The target was a DUF6908 domain-containing protein from Halorubraceae, and the sequence used may cover just one domain. Its binding site combined strands and loops, which carried acidic, polar and nonpolar side chains, with a helical patch rich in aromatic rings.

Target sequence: MDAISEMLGNLGVPSVAEMNVNENYTITVDGFEDLTIEKIGDGRLSVGHYYTQRGDLMSDPEVVFMIDDDEWRAVRYTQHPLAHEHDESGLDLSEFLSTWGKNLRRQGFVDAANRRVADD

Starting minibinder, 67 residues: QSFRKIVRDEFRENLEDLLEQLRERGEEELYNELVSAYQNVTLGFGGITAEEAREVLERVKRFARSQ

This is the structural model for those sequences.
């Protein structure tokens, strides 16, 4: 997910390997749910939009990546109620992720990450 | 933008029930159309407007009531 790496770079994070576990960032763009990027384990990055429905936290969507040698493997995909998939060997999400990344750029999430830093 | 959020919220209130009904009735085309419209108002997929996505939701709701 090149868009996510670019967002992290704009936030001052040069690589996921350098993030601490539980280190997280939330990027806000008007009209869309906030995007949260969180390191949830060694080599594990969660990227997702969430909302609350009747007291429950809903993923819409969440994708968890295993990152090994800069290779990103999607291992979990959750989008209530459409999908809940988990495969440590890798999910086939390449078309979805390509489209999602392109739209995150168009929606302004990459630029929004940079604007947090531009206050300097 | 606020209209997009309103449409998104309407989808979230109806989506699970409508998808289940379409699946039970074997309406694969309408099922896929509803999913695509939802992914438009949440993720920006497809080239439709939020108004067009809402029209899809309303059309599916009318279809579901017609049985």
């Amino acid at each position: 997910m090149d868009a996510i790496s670019e967002m992290l770079g704009n936030l001052g994070v040069p690589s996921v390997a350098e993030m601490n576990v539980n280190e997280n960032y939330t990027i806000t763009v008007d009209g869309f749910e906030d995007l949260t990027i969180e390191k949830i384990g060694d080599g594990r990055l969660s990227v997702g939009h969430y909302y609350t429905q009747r007291g429950d936290l809903m993923s819409d969507p969440e994708v968890v990546f295993m990152i090994d040698d800069d290779e990103w493997r999607a291992v979990r995909y959750t989008q209530h109620p459409l999908a809940h998939e988990h495969d440590e060997s890798g999910l086939d999400l390449s078309e979805f992720l390509s489209t999602w990344g392109k739209n995150l750029r168009r929606q302004g999430f990459v630029d929004a990450a940079n604007r947090r830093v531009a206050d300097d | 933008q606020s209209f997009r959020k309103i449409v998104r919220d309407e989808f979230r209130e109806n989506l699970e029930d409508l998808l289940e009904q379409l699946r039970e009735r074997g309406e694969e085309e309408l099922y896929n159309e509803l999913v695509s419209a939802y992914q438009n108002v949440t993720l920006g997929f497809g080239g439709i407007t939020a108004e067009e996505a809402r029209e899809v939701l309303e059309r599916v709701k009318r279809f579901a009531r017609s049985q």

Every structure and outcome described here was computed, and none was measured.

The binder met the target with two helices and a loop. On its first helix, R8 and R12 faced the target's acidic E33, and R12 also reached D60. On its second helix, Y38 and Q39 made hydrogen bonds to target D60 and Q79, while L43 and the loop residue F45 lay against the aromatic patch. Each variant was built on the best design so far, called the template, and compared with it.

The first variant changed L to H at position 15, in the first helix, where leucine had rested against target P81. Given this change, the binder was predicted to bind worse. No reliable bound arrangement emerged, so new contacts could not be assigned. A proline ring offers a nonpolar surface, and the more polar histidine probably suited it less well.

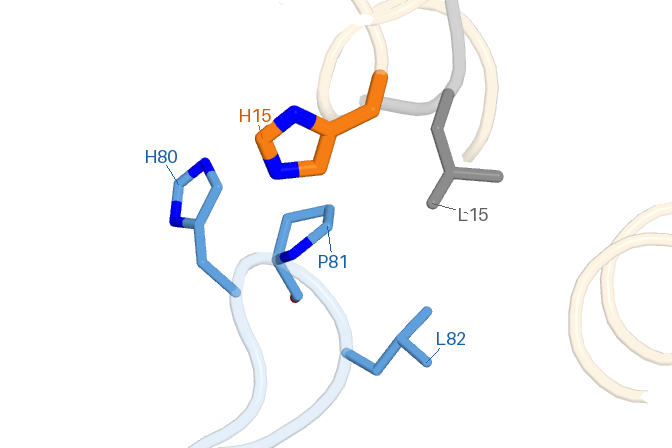
L to H at position 15, overlaid on the template's pose near target H80, P81 and L82, with the old side chain gray, the new one orange and target residues blue. These views use one predicted model apiece and draw its polar contacts as dashes; the description keeps to bonds found in a majority of the models.

The same leucine beside target P81 was then enlarged, with L to W at position 15. The computed outcome for binding was essentially no change, and the template was kept. Tryptophan covered target P81 and L82, and binder L19 also met L82, but binder R8 lost its hydrogen bond to the backbone of target G31. The position seemed to accept a larger hydrophobic group without profiting from it.

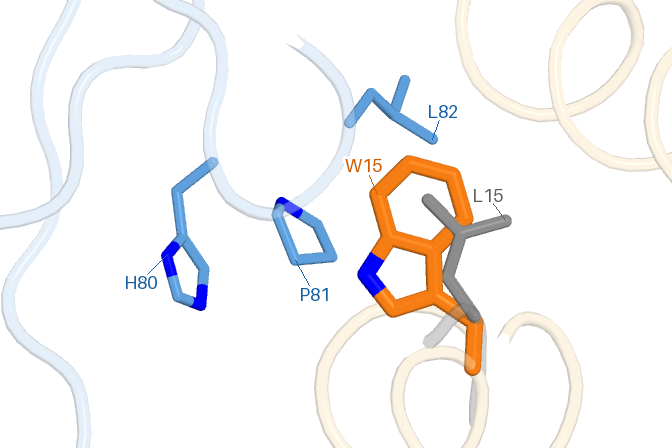
L to W at position 15, beside target H80, P81 and L82.

Next came L to Q at position 43, at the end of the second helix. The leucine side chain had touched target P61 and F96, and its backbone had hydrogen-bonded to Q107. The predicted verdict was a loss. The variant could not be placed with confidence, but a polar amide was plausibly a poor partner for two nonpolar rings.

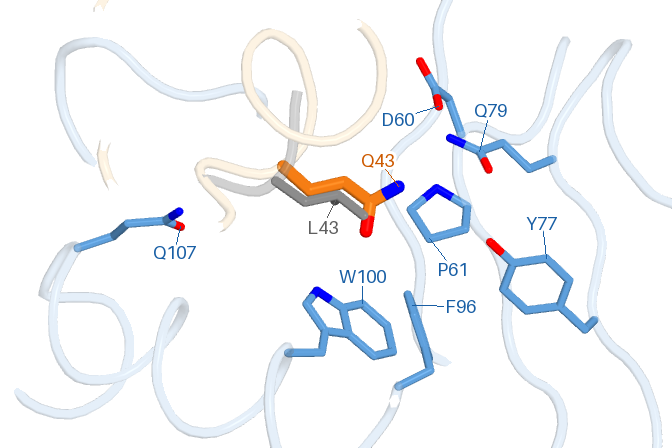
L to Q at position 43, with target residues including P61, F96 and Q107.

One variant paired Q to E at position 39 with F to M at position 45. The glutamine had hydrogen-bonded to target Q79, and the phenylalanine had nestled against target F96, T99 and W100. This variant was expected to bind far less tightly than the template, and it gave no dependable pose. The added charge, the missing ring or both could have been responsible, since neither change was tried alone.

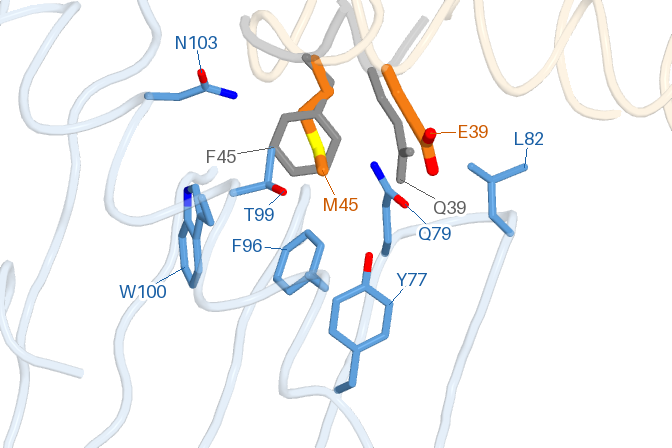
Q to E at position 39 and F to M at position 45, near target Q79, F96, T99 and W100.

A single change, F to I at position 45, replaced the ring that met target F96, T99 and W100 with a branched aliphatic group. For predicted binding, it was detrimental. The new contacts were uncertain. Isoleucine is strongly hydrophobic, so the result suggested that size or shape also mattered here.

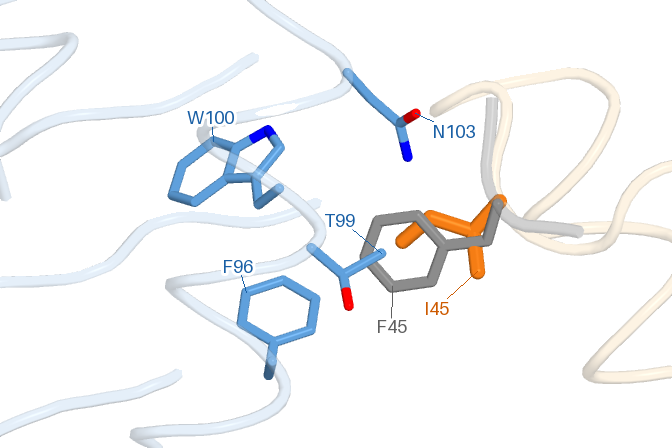
F to I at position 45, facing target F96, T99, W100 and N103.

With F to V at position 45, the same contact with the aromatic patch passed to a smaller side chain. The modelling indicated that this binder would likely bind worse, and left its placement unresolved. Valine branches close to the backbone and probably could not span the surface that phenylalanine had covered.

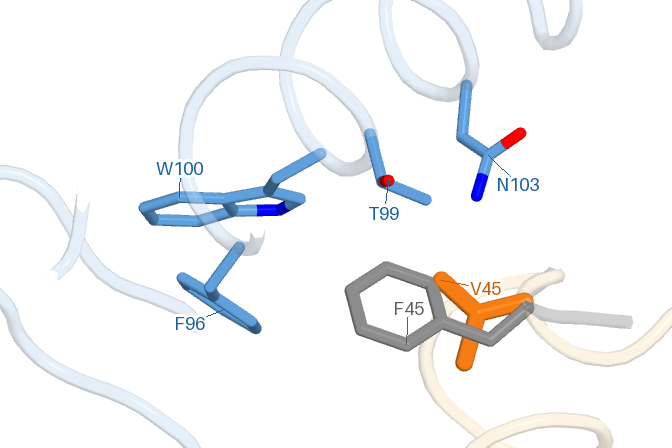
F to V at position 45, with target F96, T99, W100 and N103.

In the first helix, R to F at position 12 was tried. The arginine had formed salt bridges with target E33 and D60, leaned on Y51 and hydrogen-bonded through its backbone to Q53. The computed outcome was a decline in binding, with no trustworthy pose. Phenylalanine might still lie against a tyrosine, but it cannot pair with carboxylates, which likely explained the cost.

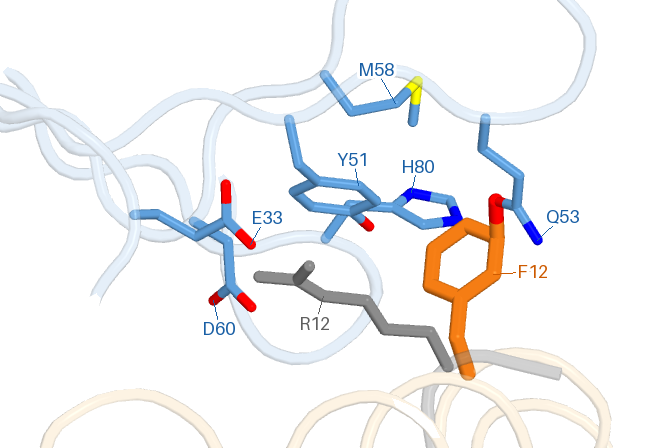
R to F at position 12, among target residues including E33, Y51, Q53 and D60.

Another variant, R to V at position 12, replaced the same partner of target E33 and D60. The predicted verdict was a large loss. No firm contacts could be read from the model. Valine lacks the charge, as phenylalanine does, and may have fared so badly because it also offered little surface to target Y51.

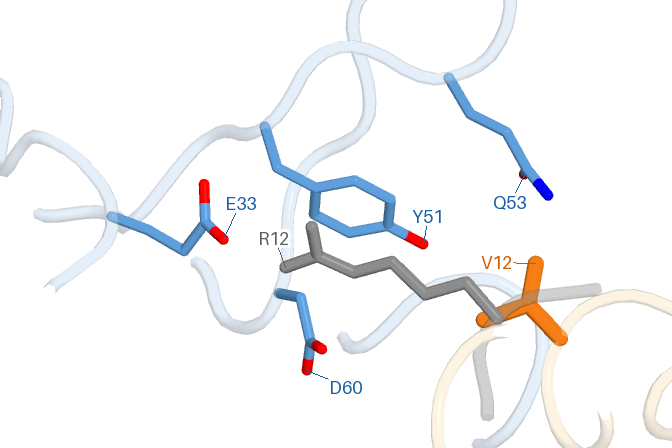
R to V at position 12, near target E33, Y51, Q53 and D60.

Back in the loop, F to Y at position 45 added a hydroxyl to the ring that lay against target F96, T99 and W100. The variant was expected to bind less tightly than the template. Its bound geometry was uncertain, but an aromatic ring alone was evidently not enough. The hydroxyl may have crowded the patch or been buried without a partner.

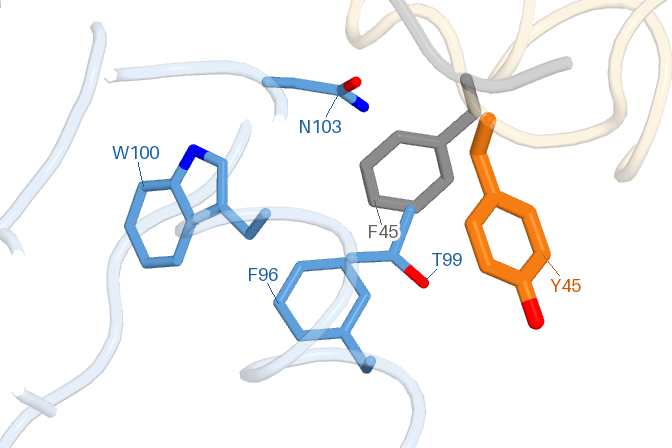
F to Y at position 45, beside target F96, T99, W100 and N103.

R to K at position 8 was then combined with R to Y at position 12. Binder R8 had made a salt bridge to target E33 and a hydrogen bond to the G31 backbone, while R12 had bridged E33 and D60. For modelled binding, the pair was strongly detrimental, and no convincing complex resulted. Losing the charge at position 12 fitted the earlier results, although the lysine's share could not be separated.

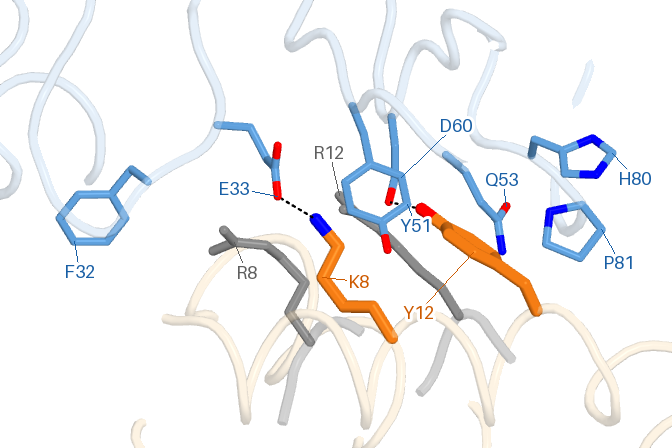
R to K at position 8 and R to Y at position 12, near target F32, E33, Y51 and D60.

Another pair joined Q to R at position 39 with F to Y at position 45, altering the hydrogen-bond partner of target Q79 and the ring on the aromatic patch. Given both changes, the binder was predicted to bind worse, and its contacts remained undetermined. Tyrosine had already been unfavorable alone, so this showed only that arginine did not rescue it.

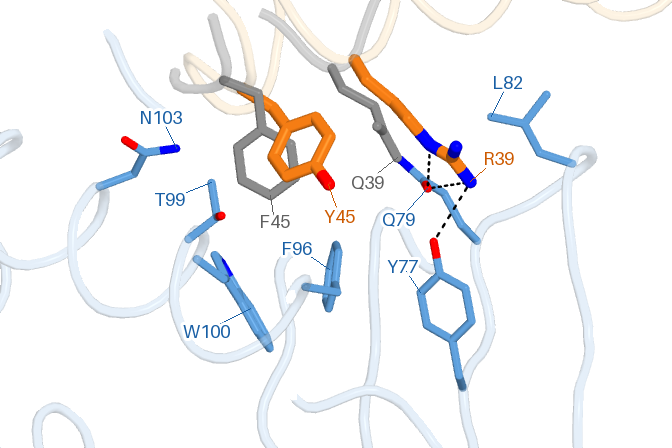
Q to R at position 39 and F to Y at position 45, near target Q79, F96, T99 and W100.

The change L to T at position 43 shortened the side chain that had contacted target P61 and F96. The computed outcome was a decline in binding, again without a settled pose. Threonine and glutamine differ in shape but are both polar, which pointed to a need for nonpolar surface at this position.

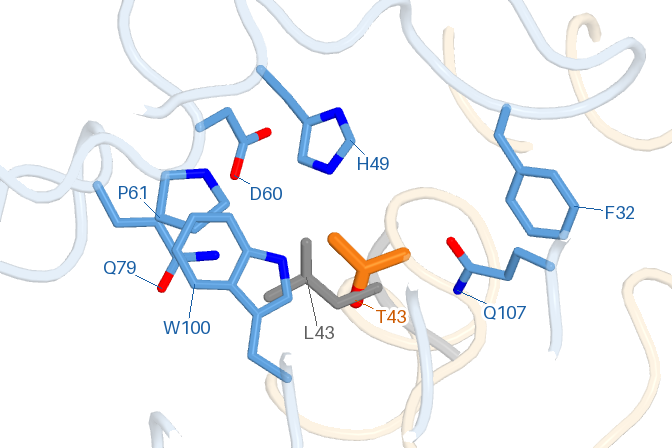
L to T at position 43, with target residues including P61, W100 and Q107.

Then F to L at position 45 put a leucine where the ring had met target F96, T99 and W100. The predicted verdict was a loss. The model offered no reliable contacts. Taken with isoleucine, valine and tyrosine, the result suggested that the patch preferred a broad, flat and wholly nonpolar side chain.

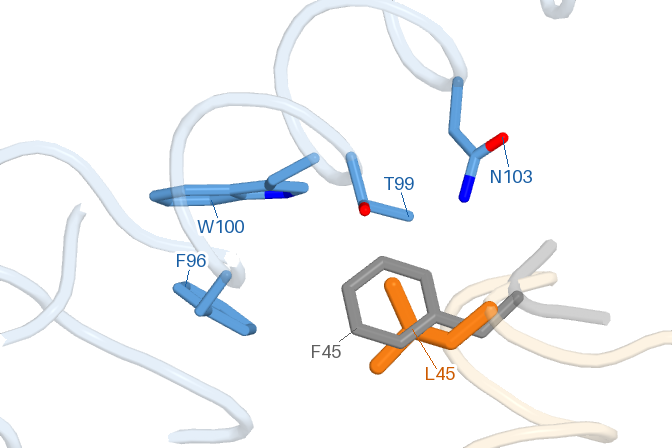
F to L at position 45, facing target F96, T99, W100 and N103.

In the second helix, Q to N at position 39 removed one methylene from the side chain that hydrogen-bonded to target Q79. This variant was expected to bind more tightly than the template, and it became the new template. Asparagine kept the hydrogen bond to Q79, so the contacts did not explain the gain. A shorter amide may have made the same bond with less flexibility to give up.

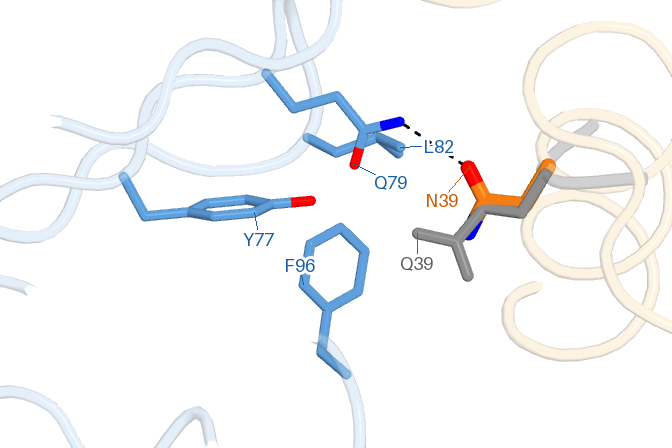
Q to N at position 39, near target Y77, Q79, L82 and F96.

On the template carrying N39, K to L at position 5 replaced a first-helix lysine that had no consistent contact with the target. For predicted binding, the change was beneficial, and it was carried forward. Leucine only grazed target G31, but its neighbors shifted. Binder R4 gained a hydrogen bond to the G31 backbone and recovered the contact with target F32 seen in the starting design. Binder R8 lost its own bond to G31, and R12 lost some packing against target E33. The benefit may have been indirect, perhaps through leucine's tendency to favor a helix.

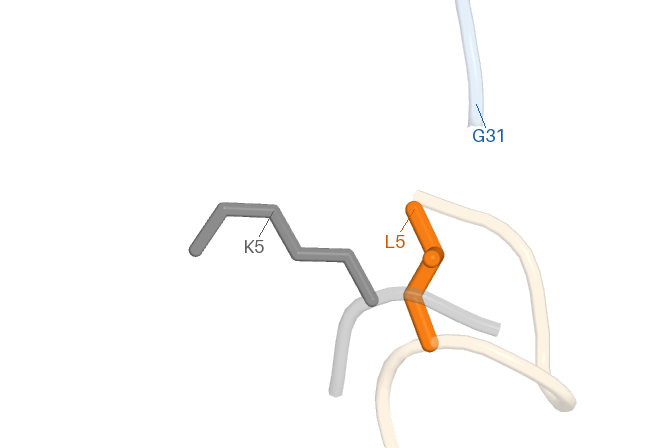
K to L at position 5, beside target G31.

With L5 and N39 in place, L to E at position 19 was combined with N to S at position 40. In this template the first-helix leucine touched target L82, while the second-helix asparagine had no lasting target contact. Given both changes, the binder was predicted to bind better, and both were kept. E19 still lay against L82, presumably through its methylene groups, and S40 made no persistent contact. Binder Y31 gained a contact with target L82, and binder E16 lost one with target P81. A small resettling around L82 may have helped, but neither change could be credited alone.

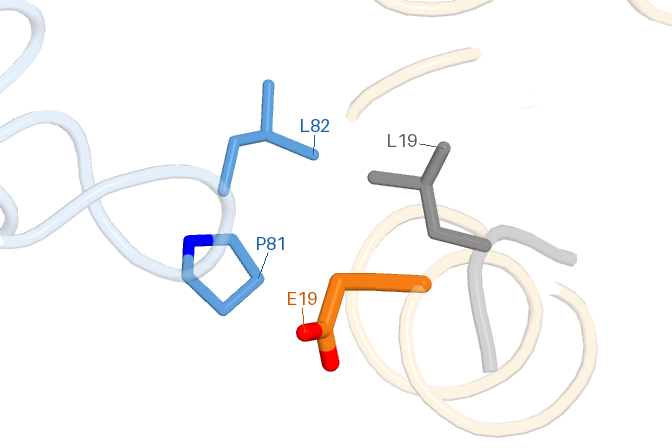
L to E at position 19, next to target P81 and L82.

That variant was the best design overall, with predicted binding far better than at the start. It carried K to L at position 5, L to E at position 19, Q to N at position 39 and N to S at position 40.

Final sequence: QSFRLIVRDEFRENLEDLEEQLRERGEEELYNELVSAYNSVTLGFGGITAEEAREVLERVKRFARSQ

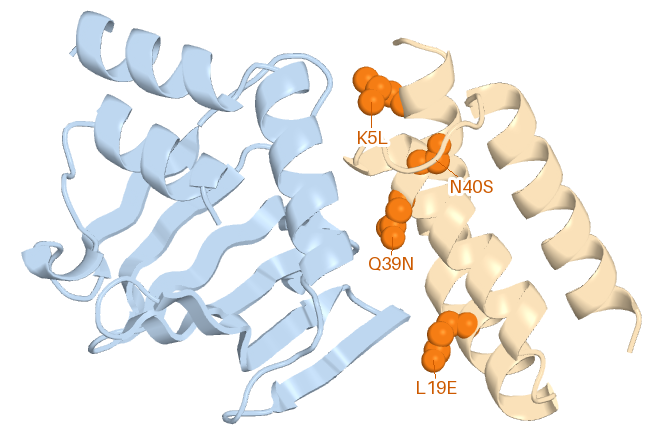
The whole final complex, with the target pale blue, the binder pale orange and the side chains that differ from the start shown as orange spheres.

The predictions favored a binder with one charged anchor and one nonpolar anchor. The charged anchor was arginine at position 12, bridging target E33 and D60, supported by binder R8 at E33 and R4 at G31 and F32. The nonpolar anchor was leucine at position 43 and phenylalanine at position 45, covering target P61, F96, T99 and W100, with the nearby binder backbone bonded to N103 and Q107. Elsewhere they favored a short amide at position 39 facing target Q79 and a hydrophobic residue at position 15 on target P81. Binder Y38 bonded to target D60, and Y31 and V35 lay against L82, though these three were never varied.

The predictions argued against uncharged replacements at position 12, polar ones at positions 15 and 43, and aliphatic side chains or tyrosine at position 45. They favored leaving the anchors intact, shortening the amide at position 39 and adjusting residues at the edge of the interface.